Minibinder design against a DUF1330 domain-containing protein

The binder covers a surface of a DUF1330 domain-containing protein made up of a helical stretch and the strands and loops beside it, with a mix of nonpolar and charged side chains. All structures here are computed rather than measured, as is every verdict on whether a mutation strengthens binding, weakens it or leaves it alone.

Target sequence: MPKGYWVSVYRTISDPEKLAAYNKLARQAVQPWGGRTLVRGGRVVAHDAGIAERTVLVEFDSFEQAVAARESAAYQEALVALSDGVERDFRIVEGID

Starting 63-residue minibinder: SPYDAQEEYAEEQLLAIAEVLGDEYGLSPRQRRAARRFVRRESRMGDIAAEDLLIAVKWLAKQ

Backbone model:
């Protein structure tokens, strides 16, 4: 079964306090859905239209679990805390076998 | 390394980490005060990850 992935590429962090509140809640929210963080703010080299900013990658056992985690009540609470504190490209994508 | 970015720390430990990061990122005295305010404000709601302090320090260094 192909894995599911959250791919979050940040463009702007305008409110570090909102982001900190979000991070605390989001880390807790993904655990019941089996989320495994593979990348969290490590070094970035960007090419073409790429952005050399904070990147987060979370792996789930399936695409459906990744979608369910995003839609969960706990994660929606995290999004309320985040509010307008960042601008990011957030994608849920299916991996290969 | 004096900290693990993913680890949550109490206020006193984060204040010590903030001094190390202030040295690393060349924060001005004003920026260091802002980093300490961030630690105190965020720690009121429980322990926070050192990663969040690092994000704030990088943001402050650009101001």

At the start, the binder's second helix lays Phe38 over target Pro16, Glu17 and Ala20 and pairs Arg41 with Glu17. Its third helix presents Glu51, Asp52, Ile55, Trp59 and Lys62, while loop residues reach target Lys24 and Arg40. All mutations are in the binder.

Trial 1, A49R+I55D, is expected to be a far weaker binder than the start. Binder Ile55 had nestled against target Ile13, Leu19 and Arg54, and loop residue Ala49 had grazed target Arg27; the variant cannot be placed reliably. Burying a carboxylate and bringing arginines together could both be costly, but their effects are not separated.

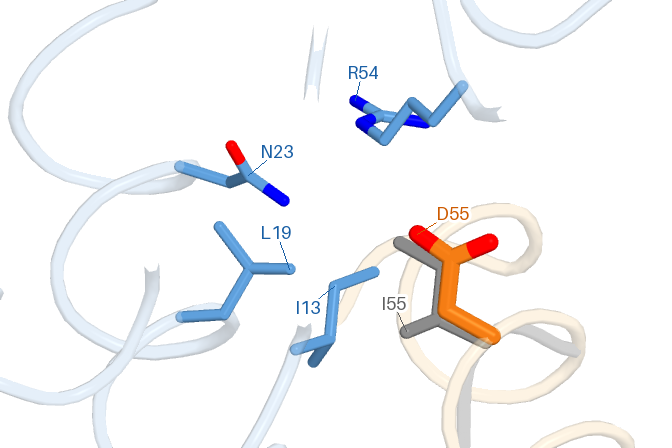
I55D laid onto the earlier pose, with the old side chain gray, the new one orange, and target Ile13, Leu19, Asn23 and Arg54 blue. Here and below, any dashes link polar atoms that lie close in one sampled model; some don't hold up in repeat predictions, and the text doesn't count them.

Trial 2, E42D+K62L, leaves predicted binding about the same. Binder Glu42 had rested against the like-charged target Glu17, which the shorter aspartate hardly reaches, and Leu62 gives up the lysine's salt bridge to target Glu53. Binder Glu8 gains a bridge to target Arg27, so gains and losses may cancel. The starting design stays.

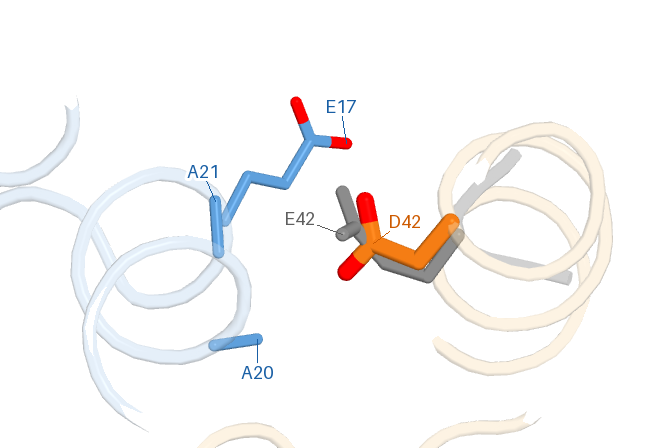
E42D beside target Glu17, Ala20 and Ala21.

With A56Y+W59M, trial 3 is expected to give a much weaker binder. Binder Trp59 had covered target Pro16 and hydrogen-bonded to the Ile13 backbone, with binder Ala56 just brushing Pro16. No dependable bound arrangement remains, perhaps because the broad indole is gone, the tyrosine crowds the proline, or both.

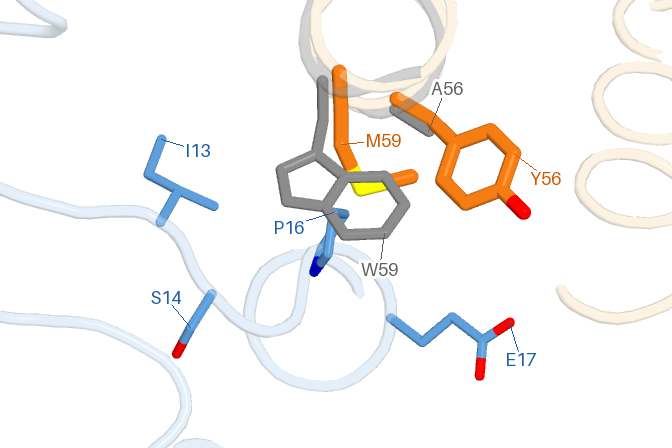
A56Y+W59M with target Ile13, Ser14, Pro16 and Glu17.

Trial 4, M45G, is expected to be a stronger binder and becomes the best design so far. The methionine in the second helix made only glancing contact with target Lys24, whereas the glycine backbone hydrogen-bonds to it. Glycine's conformational freedom may let the main chain turn toward the lysine.

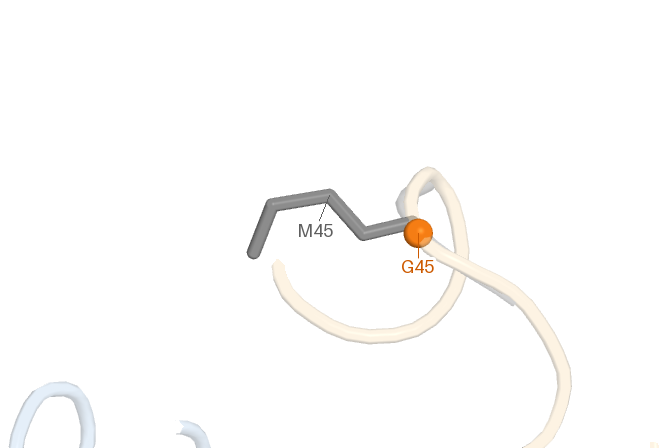
M45G in the binder's second helix.

In trial 5, D52M also yields a stronger predicted binder and is carried forward. The aspartate touched target Ala20, hydrogen-bonded to Asn23 and paired with Arg27; methionine lies across Leu19, Ala20 and Asn23, plausibly extending the nonpolar contact beside binder Ile55. Binder Glu8 takes over the Arg27 salt bridge, and binder Gln6 gains hydrogen bonds to target Arg27 and Arg40. In exchange, binder Glu51 loses its bridge to Arg40, and binder Trp59 its bond to target Ile13.

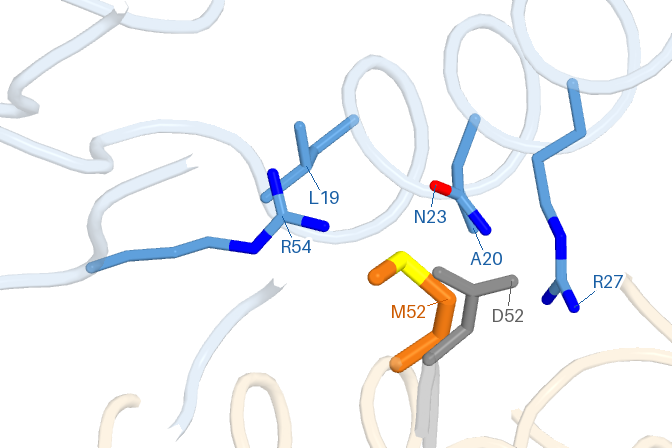
D52M among target Leu19, Ala20, Asn23 and Arg27.

A far weaker binder is expected from E51K in trial 6. The glutamate had formed a salt bridge with target Arg54, and the lysine variant finds no convincing placement. A positive charge is probably repelled in this arginine-rich area.

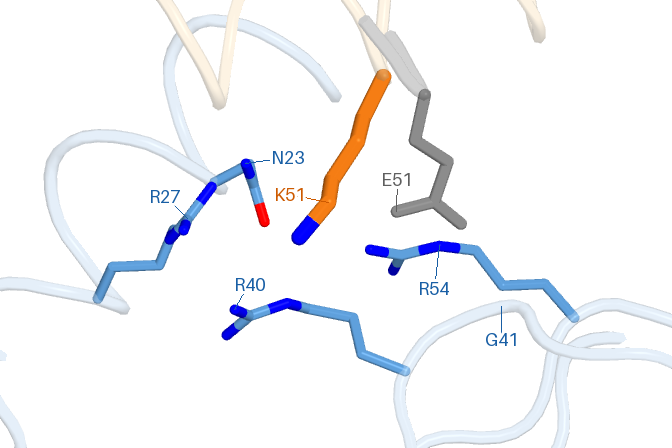
E51K laid onto the earlier pose near target Arg27, Arg40 and Arg54.

Trial 7, R44K, is expected to bind about equally well and is not kept. Neither side chain at this second-helix position engages the target consistently, and the charge is conserved.

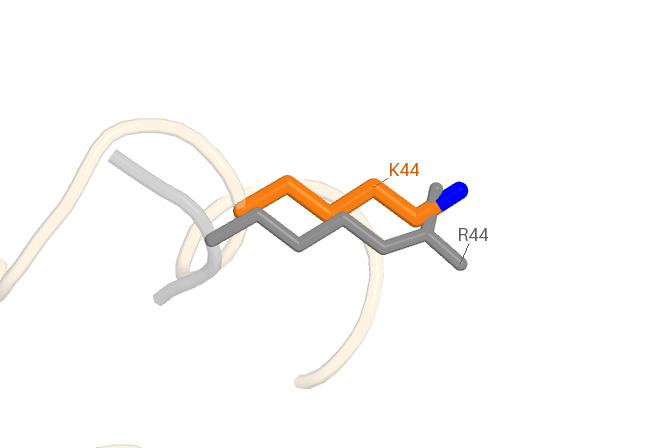
R44K in the binder's second helix.

For A5L in trial 8, predicted binding is likewise unchanged, and alanine stays. Neither residue in this loop has a lasting target contact, so the extra nonpolar surface apparently finds no partner.

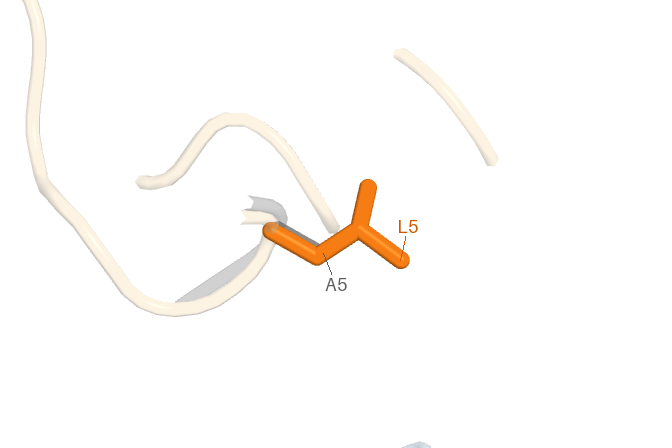
A5L in a loop near the binder's amino terminus.

Trial 9, E51Q, is expected to be a weaker binder. Glutamine replaces the salt bridge to target Arg54 with a hydrogen bond, and also lies against target Arg40 and bonds to its backbone. Binder Gln6 meanwhile loses its packing against Arg40 and its backbone bond to target Arg27. Taken with the lysine result, this suggests that the negative charge itself matters.

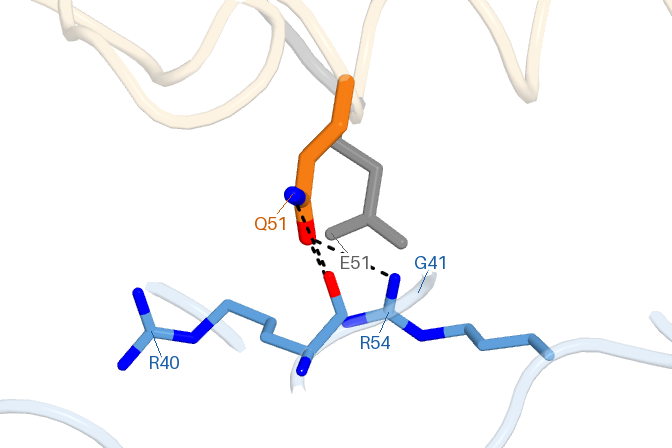
E51Q with target Arg40, Gly41 and Arg54.

Trial 10, A49M+K62R, is expected to produce a stronger binder, which becomes the best design so far. Where alanine only skimmed target Asn23 and Arg27, Met49 lies against Arg27 and Arg40, whose hydrocarbon stems could suit a flexible nonpolar chain. Binder Lys62 had no persistent contact by now, and Arg62 scarcely reaches target Glu53. Binder Gln6 loses its backbone bond to Arg27. The contacts point toward Met49, but neither mutation is tested alone.

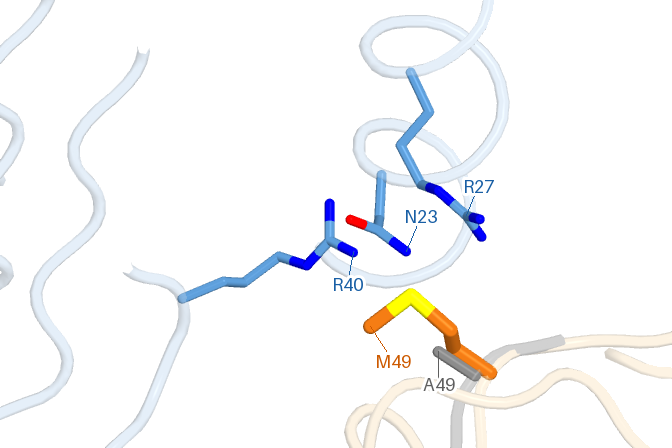
A49M beside target Asn23, Arg27 and Arg40.

In trial 11, A56R is expected to make a much weaker binder. Alanine had only brushed target Pro16, while arginine presses against it and forms a salt bridge with Glu17. These seemingly useful contacts do not explain the loss, though both variants that enlarge position 56 fare poorly, which may mean space is limited.

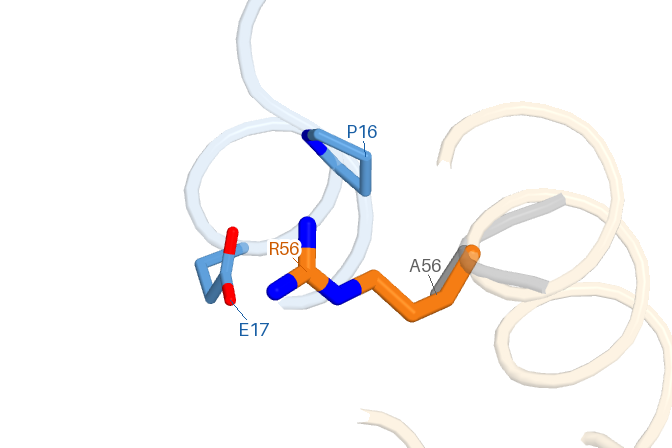
A56R next to target Pro16 and Glu17.

A weaker binder is expected from trial 12, M49W. Tryptophan keeps the contacts with target Arg27 and Arg40 and adds Asn23, but the surroundings shift. Binder Gly45 loses its bond to target Lys24, binder Glu42 moves from target Glu17 to that lysine, and binder Gln6 gains a backbone bond to Arg40. The rigid ring may fit only by displacing its neighbors.

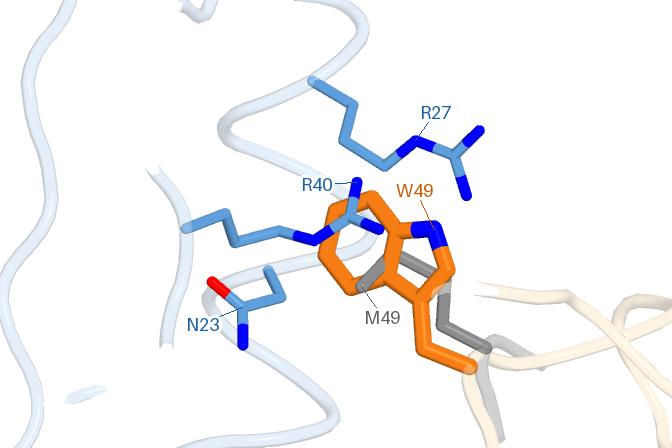
M49W beside target Asn23, Arg27 and Arg40.

Trial 13 combines E51L+W59E and is expected to be a far weaker binder. It removes both the charge that paired with target Arg54 and the ring that covered target Ser14 and Pro16, leaving no reliable model of the complex. Either loss could be responsible.

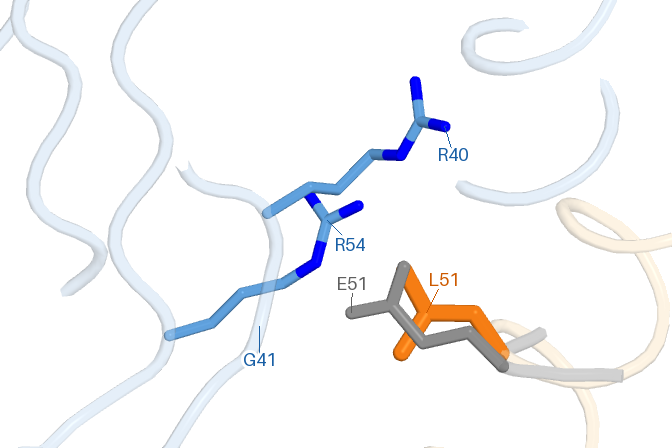
E51L laid onto the earlier pose near target Arg40, Gly41 and Arg54.

With I55H, trial 14 gives a much weaker predicted binder. Histidine meets target Ile13, Leu19 and Arg54 just as isoleucine did, while binder Gln6 loses a hydrogen bond to target Arg40. The unchanged neighbors explain little, but a polar ring probably suits this largely nonpolar patch poorly, consistent with the earlier aspartate variant.

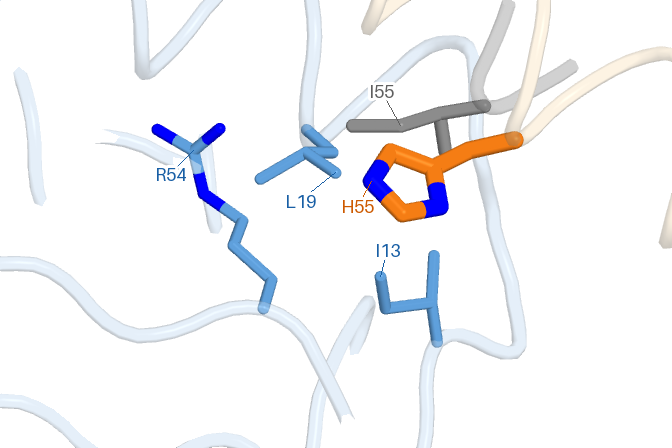
I55H among target Ile13, Leu19 and Arg54.

Trial 15, F38E, is expected to be a far weaker binder. Phenylalanine had spread over target Pro16, Glu17 and Ala20; glutamate gives up that packing and puts a negative charge near Glu17. Binder Glu42 also stops resting on Glu17, and binder Gln6 loses a bond to target Arg40. Lost burial and repulsion probably add up.

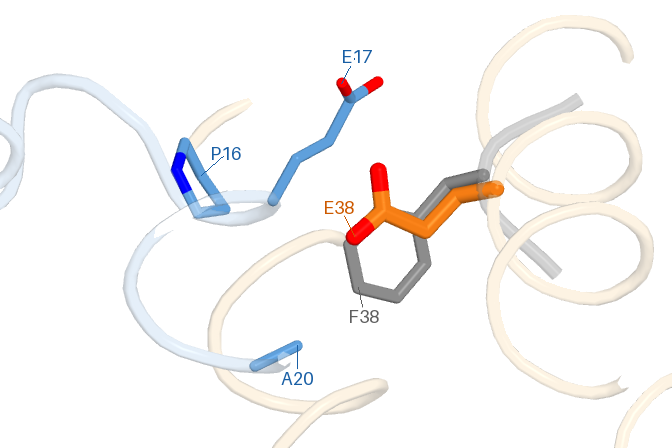
F38E with target Pro16, Glu17 and Ala20.

From E11K+M52D in trial 16, a much weaker binder is expected. Position 11, in the first helix, has no stable target contact either way. Asp52 touches target Ala20 and hydrogen-bonds to Asn23 but lacks methionine's reach to Leu19, while binder Glu51 gains contact with target Arg40. Reversing trial 5 is the likely cause, although Lys11 may contribute.

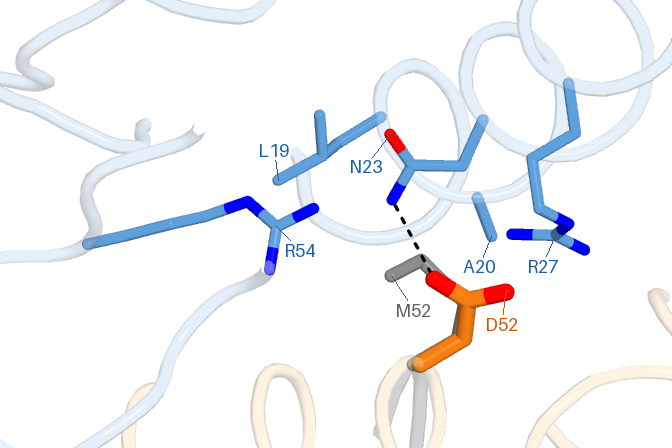
M52D among target Leu19, Ala20, Asn23 and Arg27.

Trial 17, Q6M+R62M, is expected to yield a far weaker binder. Loop residue Gln6 had hydrogen-bonded to both backbone and side chain of target Arg40, whereas Arg62 only grazed target Glu53. The variant's position on the target is uncertain. Losing the glutamine amide is the more plausible cause, but it is not isolated.

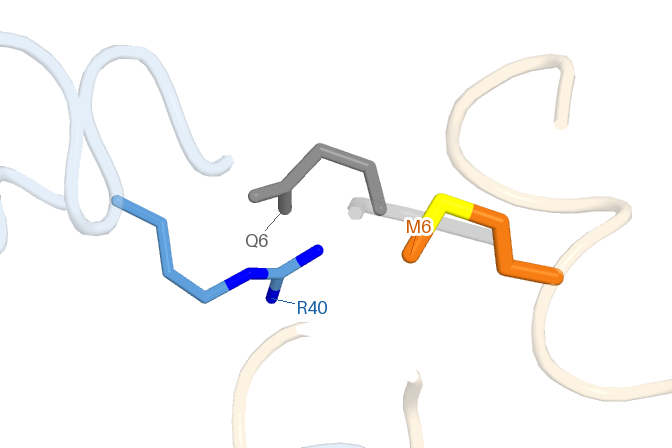
Q6M laid onto the earlier pose beside target Arg40.

In trial 18, D47E is expected to be a comparable binder and is not adopted. Both acidic side chains in this loop only skim target Lys24, so the added length seems to offer little.

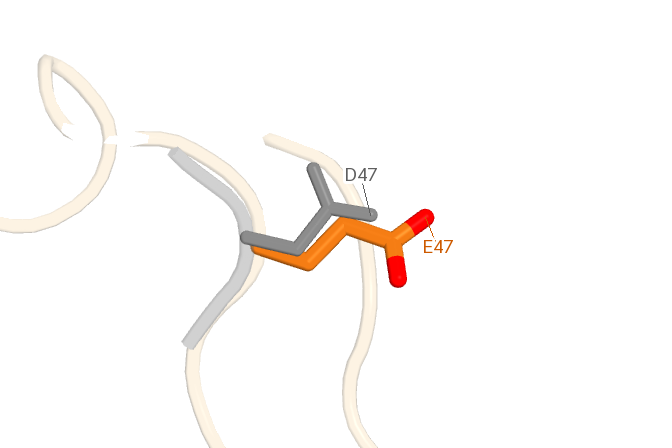
D47E in the loop between the binder's second and third helices.

The overall best design comes from trial 10 and carries M45G+A49M+D52M+K62R. It is expected to be a far stronger binder than the start, and its interface is confidently modelled.

Final sequence: SPYDAQEEYAEEQLLAIAEVLGDEYGLSPRQRRAARRFVRRESRGGDIMAEMLLIAVKWLARQ

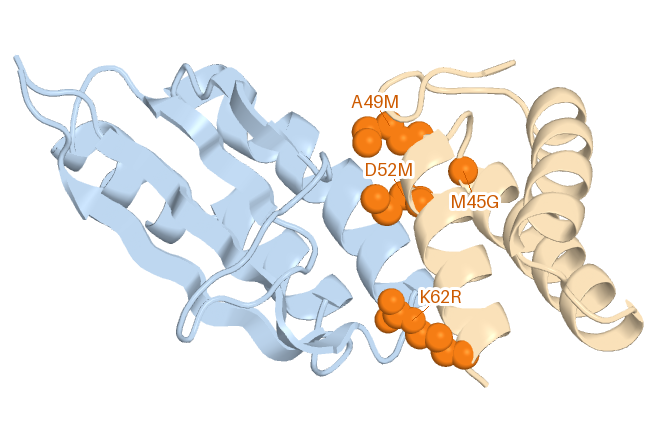
The final complex, with the target pale blue, the binder pale orange and side chains that differ from the start as orange spheres.

Against this target, the predictions favor a nonpolar center on the binder: aromatic Phe38 over target Pro16 and Ala20, aliphatic Ile55 against target Ile13 and Leu19, and flexible Met52 along target Leu19, Ala20 and Asn23. Around it, they favor a negative charge at binder position 51 for target Arg54, and glycine at 45 for a backbone bond to target Lys24. Binder Trp59 over target Pro16, Gln6 bonding to target Arg40, and Met49 along target Arg27 and Arg40 also appear useful, though that evidence comes mostly from paired mutations. Salt bridges from binder Glu8 to target Arg27 and binder Arg41 to target Glu17 are modelled but untested.

The predictions argue against polar or charged replacements at binder positions 38 and 55, a neutral or positive residue at 51, a large side chain at 56 and tryptophan at 49. The changes tried at peripheral positions 5, 44 and 47 make little predicted difference, and added contacts alone do not ensure stronger predicted binding.